Side-chain replacements in a nanobody against an Alicyclobacillus FeS cluster biogenesis protein

The starting design is a 116-residue nanobody that sits against strands and neighbouring loops of its target, an FeS cluster biogenesis domain-containing protein from Alicyclobacillus. All structures and outcomes here are computed, and none has been confirmed by experiment.

Target sequence: MMMMLLTERCSHQLSKVQLAKDSYIRLSAEYEGGGCGCSVAVQMKVDERISEDECSVANGISFLMDKHSQAVLGDSVFELDFKDHLGYVLKTPNETLAYGIRLEQ

Starting design: EVQLVESGGGLVQAGGSLRLSCAASGSVSSNSYMGWYRQAPGKQRVVVASISSSGSTDYSNSVKGRFTISRDNAKNTVYLQMNSLKPEDTAVYYCWLWQYSGSFYWGQGTQVTVSS

Numbering is sequential along each chain. In the binder's framework, Tyr37 hydrogen-bonds to target Ser76 and the backbone of Val77, while binder Val47 lies against target Met3, Asp75, Ser76 and Val77. Among the binding loops, Tyr33 of CDR1 meets target Leu5, Asp58 of CDR2 meets target Met3, and Trp98 of CDR3 spans target Leu5, Leu6, Thr7 and Glu79. Every replacement is made in the best binder so far, called the working design.

Variant 1. The model says Asp58Glu weakens the interface. Aspartate rests against target Met3, and the longer acid may suit that nonpolar neighbour less well. The variant cannot be placed reliably on the target, so its contacts are unknown.

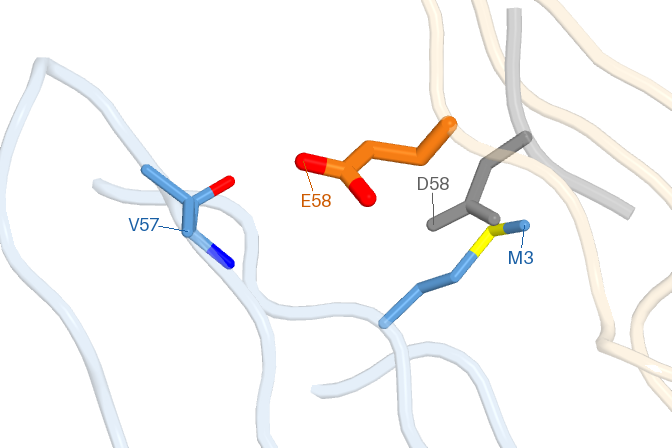
Asp58Glu beside target Met3 and Val57, with the old side chain gray, the new one orange and target residues blue. Here and below, any dashes link polar atoms that lie close in one sampled model; some don't hold up in repeat predictions, and the text doesn't count them.

Variant 2. Ser101Asp, in CDR3, appears to impair predicted binding severely. Serine only grazes target Arg9. An acid might be expected to pair with that arginine, but no dependable binding arrangement emerges, and the faint original contact does not explain the loss.

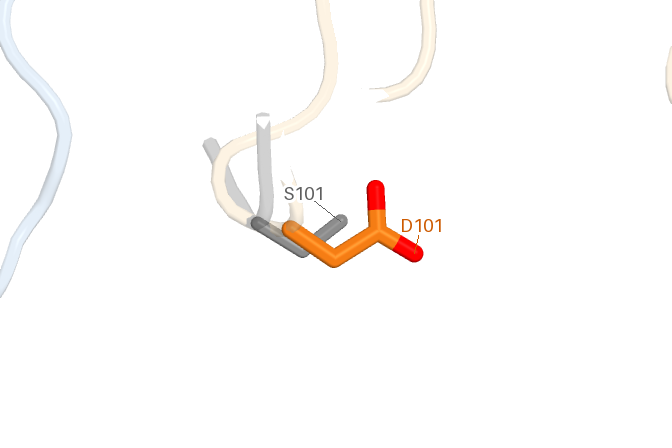
Ser101Asp, with no target residue near enough to draw.

Variant 3. Against the target, Ser56Thr is predicted to perform on par with the working design. Neither side chain keeps a contact from this CDR2 position, so the added methyl group presumably has nothing to engage. Serine stays.

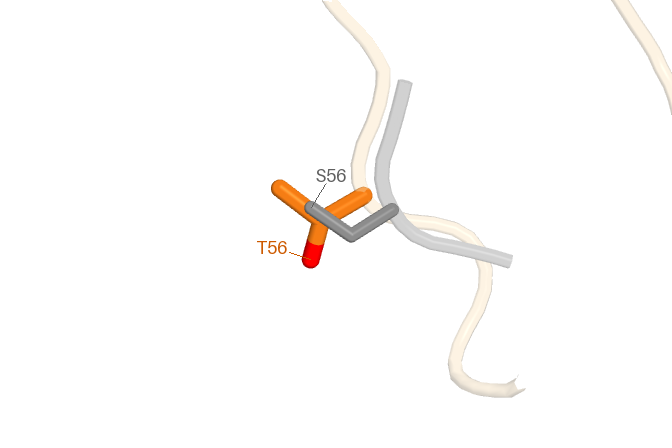
Ser56Thr, with no target residue near enough to draw.

Variant 4. According to the model, Ser32Asn strengthens the interface. Neither residue at this CDR1 position touches the target consistently, so direct contacts do not account for the gain. Asn32 enters the working design.

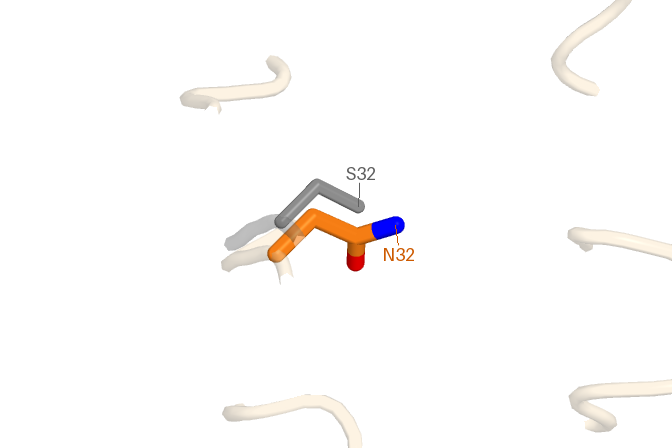
Ser32Asn, with no target residue near enough to draw.

Variant 5. Tyr33Gly appears to impair modelled binding greatly. It removes the ring that lies on target Leu5, and the binder no longer settles into a clear position. This working design seems to depend on that packing, or to tolerate glycine's flexibility poorly.

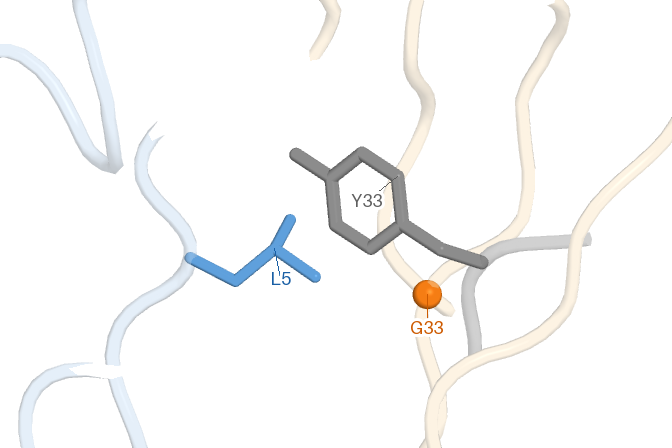
Tyr33Gly beside target Leu5.

Variant 6. Asp58Ile together with Trp96Phe is predicted to perform far worse than the working design. Beforehand, Asp58 touches target Met1 and Met3, and Trp96 of CDR3 covers target Val77. The new complex is too uncertain to interpret, and the loss cannot be assigned to either replacement.

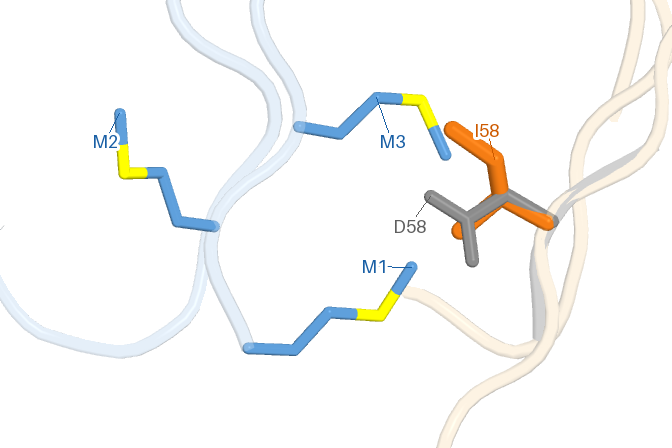
Asp58Ile, with the variant laid onto the earlier design's pose, beside target Met1, Met2 and Met3.

Variant 7. The model says Asp58Leu strengthens the interface. Leucine touches the same target residues as aspartate, Met1 and Met3, so the gain probably comes from chemistry: a hydrocarbon suits methionine and avoids the cost of stripping water from a charge. Leu58 is carried forward.

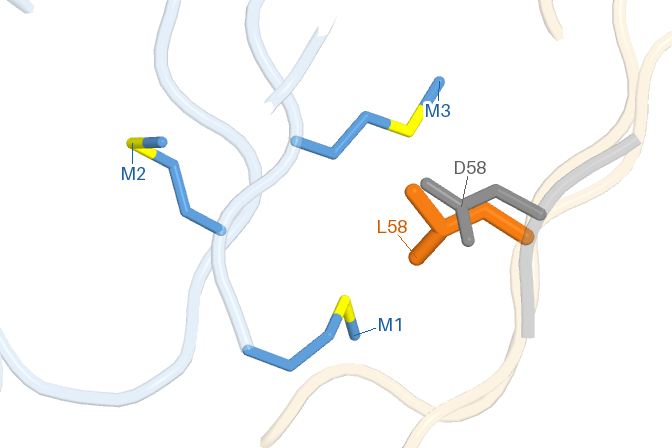
Asp58Leu beside target Met1, Met2 and Met3.

Variant 8. Tyr33Gly, now made alongside Leu58, appears to improve predicted binding and is kept. The ring's contacts with target Met3 and Leu5 vanish, and glycine forms no lasting ones. Binder Tyr37 and Val47 also lose some packing, but Leu58 gains target Met2, and binder Arg45 gains hydrogen bonds to target Asn94. Only position 58 distinguishes this from variant 5, suggesting that leucine provides an anchor around which the interface can resettle.

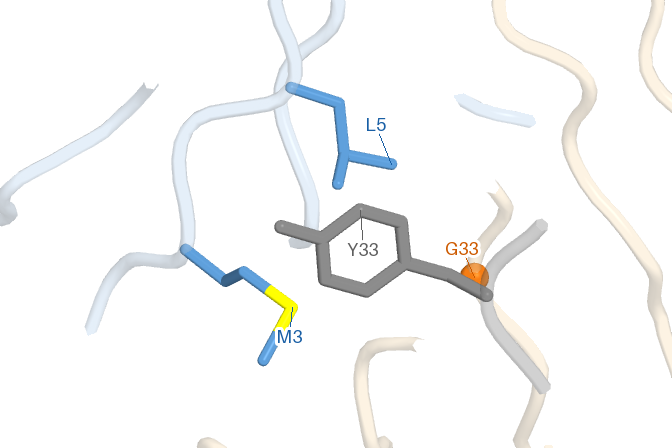
Tyr33Gly beside target Met3 and Leu5.

Variant 9. Against the target, Leu58Glu is predicted to perform far worse than the working design. Leucine nestles among target Met1, Met2 and Met3, whereas glutamate leaves the binder without a convincing placement. As in variant 1, a long acidic side chain seems ill matched to this greasy patch.

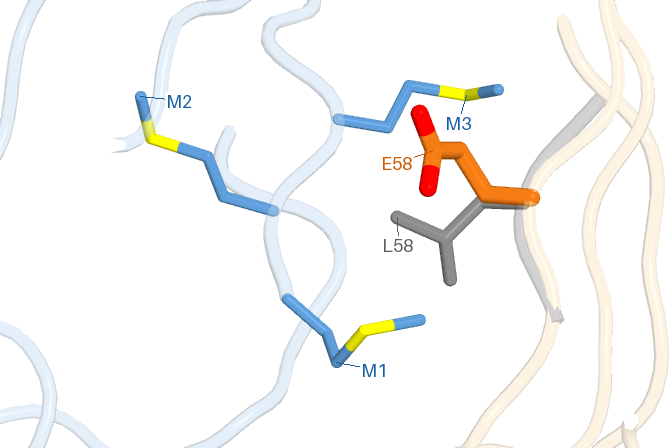
Leu58Glu, with the variant laid onto the earlier design's pose, beside target Met1, Met2 and Met3.

Variant 10. In the model, Tyr100Phe leaves the interface intact. Both rings at this CDR3 position lie against target Leu6, Thr7 and Glu8, and phenylalanine adds target Ser11. A backbone-to-backbone hydrogen bond with Glu8 persists. The hydroxyl seems dispensable, but without a gain Tyr100 stays.

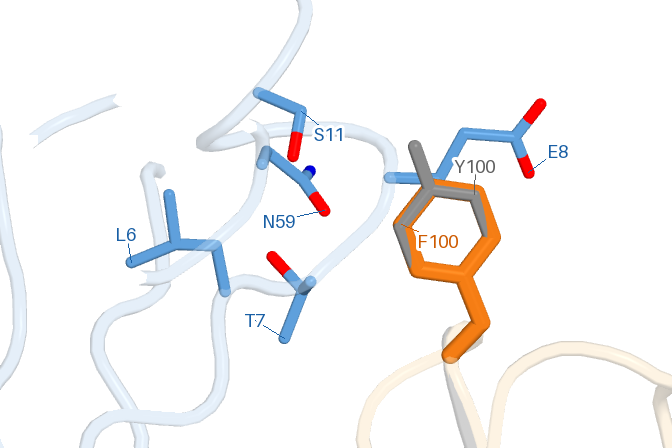
Tyr100Phe beside target Leu6, Thr7, Glu8, Ser11 and Asn59.

Variant 11. Trp98Leu appears to impair computed binding sharply. Leucine keeps target Leu5 and Glu79 but no longer reaches Leu6 or Thr7, and binder Arg45 loses a hydrogen bond to target Asn94. The smaller side chain probably cannot replace tryptophan's broad, flat surface.

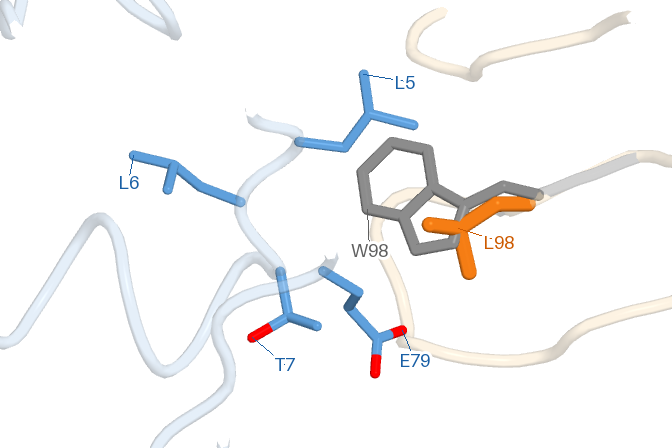
Trp98Leu beside target Leu5, Leu6, Thr7 and Glu79.

Variant 12. Trp98Tyr is predicted to perform far worse than the working design. Where tryptophan spans target Leu5, Leu6, Thr7 and Glu79, tyrosine yields no trustworthy complex. An aromatic ring alone seems insufficient, which points to the size and shape of the indole.

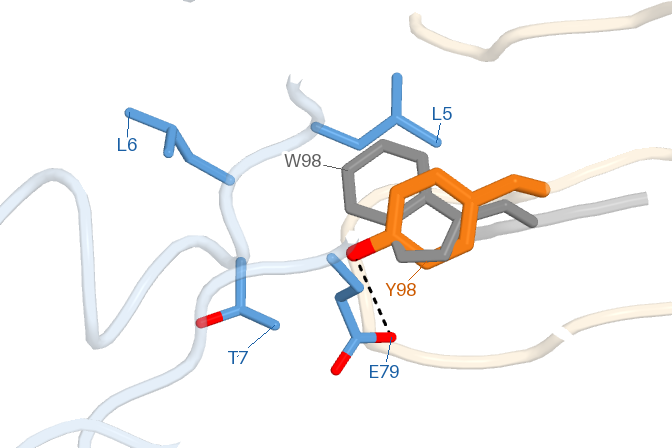
Trp98Tyr beside target Leu5, Leu6, Thr7 and Glu79.

Variant 13. The model says Gly102Glu, in CDR3, greatly weakens the interface. Glycine brushes target Thr7 and Glu79, and glutamate brushes only Glu79. Binder Phe104 gains target Leu5, but binder Tyr100 loses target Leu6 and binder Arg45 loses a hydrogen bond to target Asn94. Repulsion between the acids, or distortion of the loop, could be responsible.

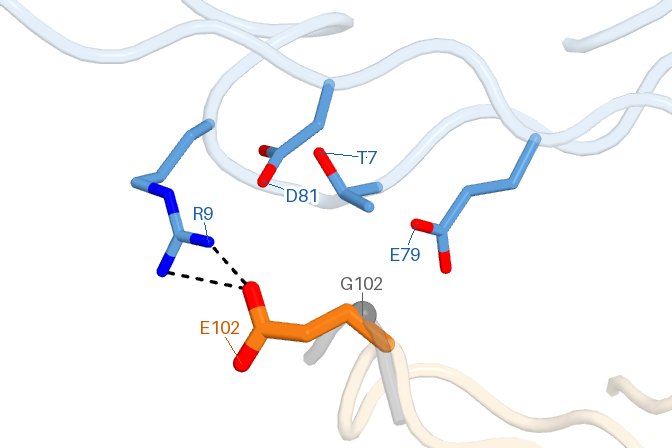
Gly102Glu beside target Thr7, Arg9, Glu79 and Asp81.

Variant 14. Asn31Ile in CDR1 and Ile51Leu in CDR2 together appear to improve predicted binding, and both are kept. Position 31 loses a faint contact with target Asn59, while position 51 still only skims target Met3. Their neighbours change more: binder Asn32 now meets target Leu5 and hydrogen-bonds to the Leu6 backbone, and binder Ser52 meets target Met3. The benefit may therefore be indirect, and neither replacement can be credited alone. The Trp98 and Arg45 contacts lost in variant 11 are lost here too, so they do not seem essential.

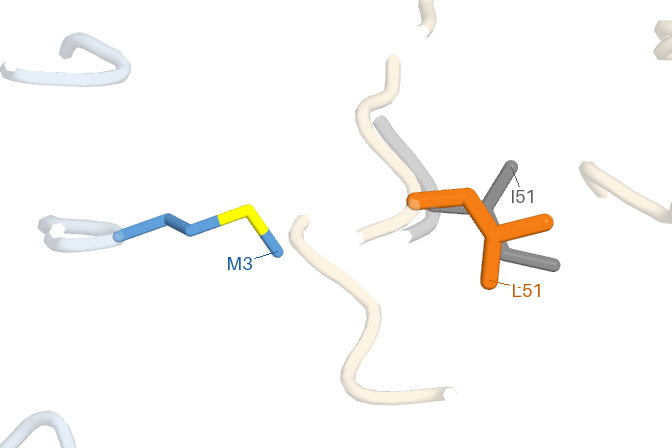
Ile51Leu beside target Met3.

Variant 15. Against the target, Ser56Asp is predicted to match the working design. Serine lightly touches target Met3, and aspartate adds only a glancing contact with target Val57. The charge probably remains in water at the rim. Serine is retained.

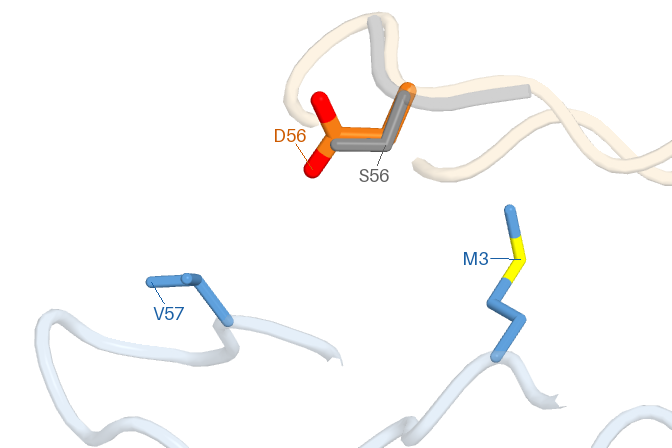
Ser56Asp beside target Met3 and Val57.

Variant 16. The model says Tyr100Asn with Ser101Lys leaves the interface about as strong as before. Position 100 keeps its backbone hydrogen bond with target Glu8, which may explain its tolerance of different side chains. Position 101 loses a backbone hydrogen bond to target Arg9, and both new residues rest against Glu8. Neither is adopted.

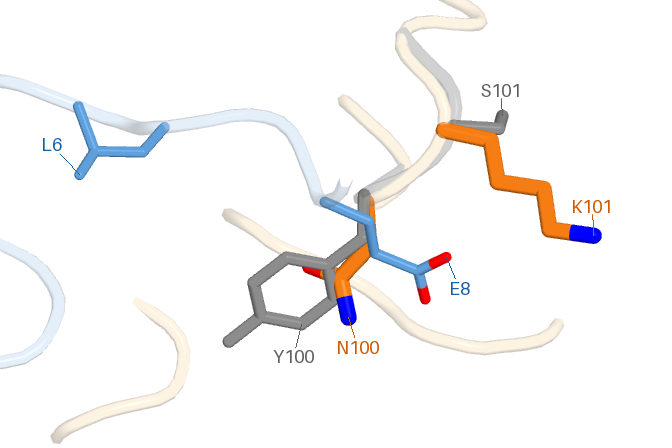
Tyr100Asn and Ser101Lys beside target Leu6 and Glu8.

Variant 17. Gly33Tyr with Ser101Asp appears to impair modelled binding severely. Beforehand, Gly33 scarcely reaches target Leu5 and the Ser101 backbone bonds to target Arg9; afterwards, the binder's placement is uncertain. Asp101 is unfavourable alone in variant 2, and the restored ring might crowd the resettled interface, but the two effects cannot be separated.

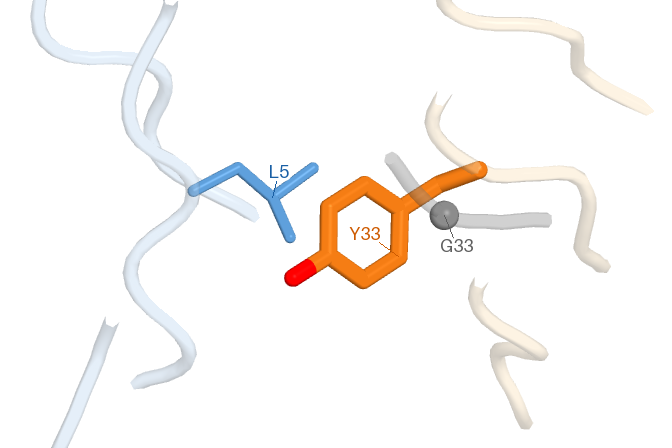
Gly33Tyr beside target Leu5.

The best design overall is variant 14, which carries Asn31Ile, Ser32Asn, Tyr33Gly, Ile51Leu and Asp58Leu. It is predicted to bind far better than the starting design, and its interface is modelled with confidence.

Final design: EVQLVESGGGLVQAGGSLRLSCAASGSVSSINGMGWYRQAPGKQRVVVASLSSSGSTLYSNSVKGRFTISRDNAKNTVYLQMNSLKPEDTAVYYCWLWQYSGSFYWGQGTQVTVSS

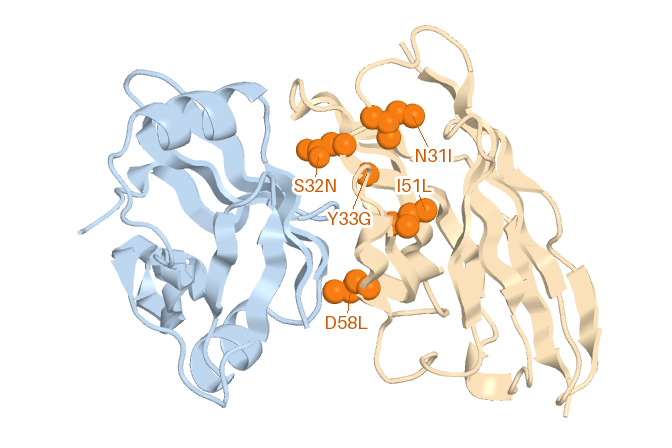
The final complex, with the target pale blue, the binder pale orange and side chains that differ from the start as orange spheres.

For this target, the predictions favor a largely nonpolar binding face. Binder Leu58 covers target Met1 to Met3. Binder Trp98 lies against target Leu5, Val77 and Lys91 to Pro93, and hydrogen-bonds to Glu79. Other binder aromatics, never varied alone, complete the surface: Trp96 on target Leu5 and Val77, and Tyr37, Phe104 and Trp106 around target Pro93. Hydrogen bonds run from binder Asn32 to the target Leu6 backbone, from binder Tyr37 to target Ser76, and from the binder backbone at 45, 100 and 101 to target Asn94, Glu8 and Arg9, respectively.

The predictions also favor binder Ile31 and Leu51 as a pair, and glycine at 33 only once Leu58 is present. Positions 56 and 100 tolerate the alternatives tried. The predictions disfavor glutamate at 58 or 102, aspartate at 101, and exchanging Trp98 for leucine or tyrosine.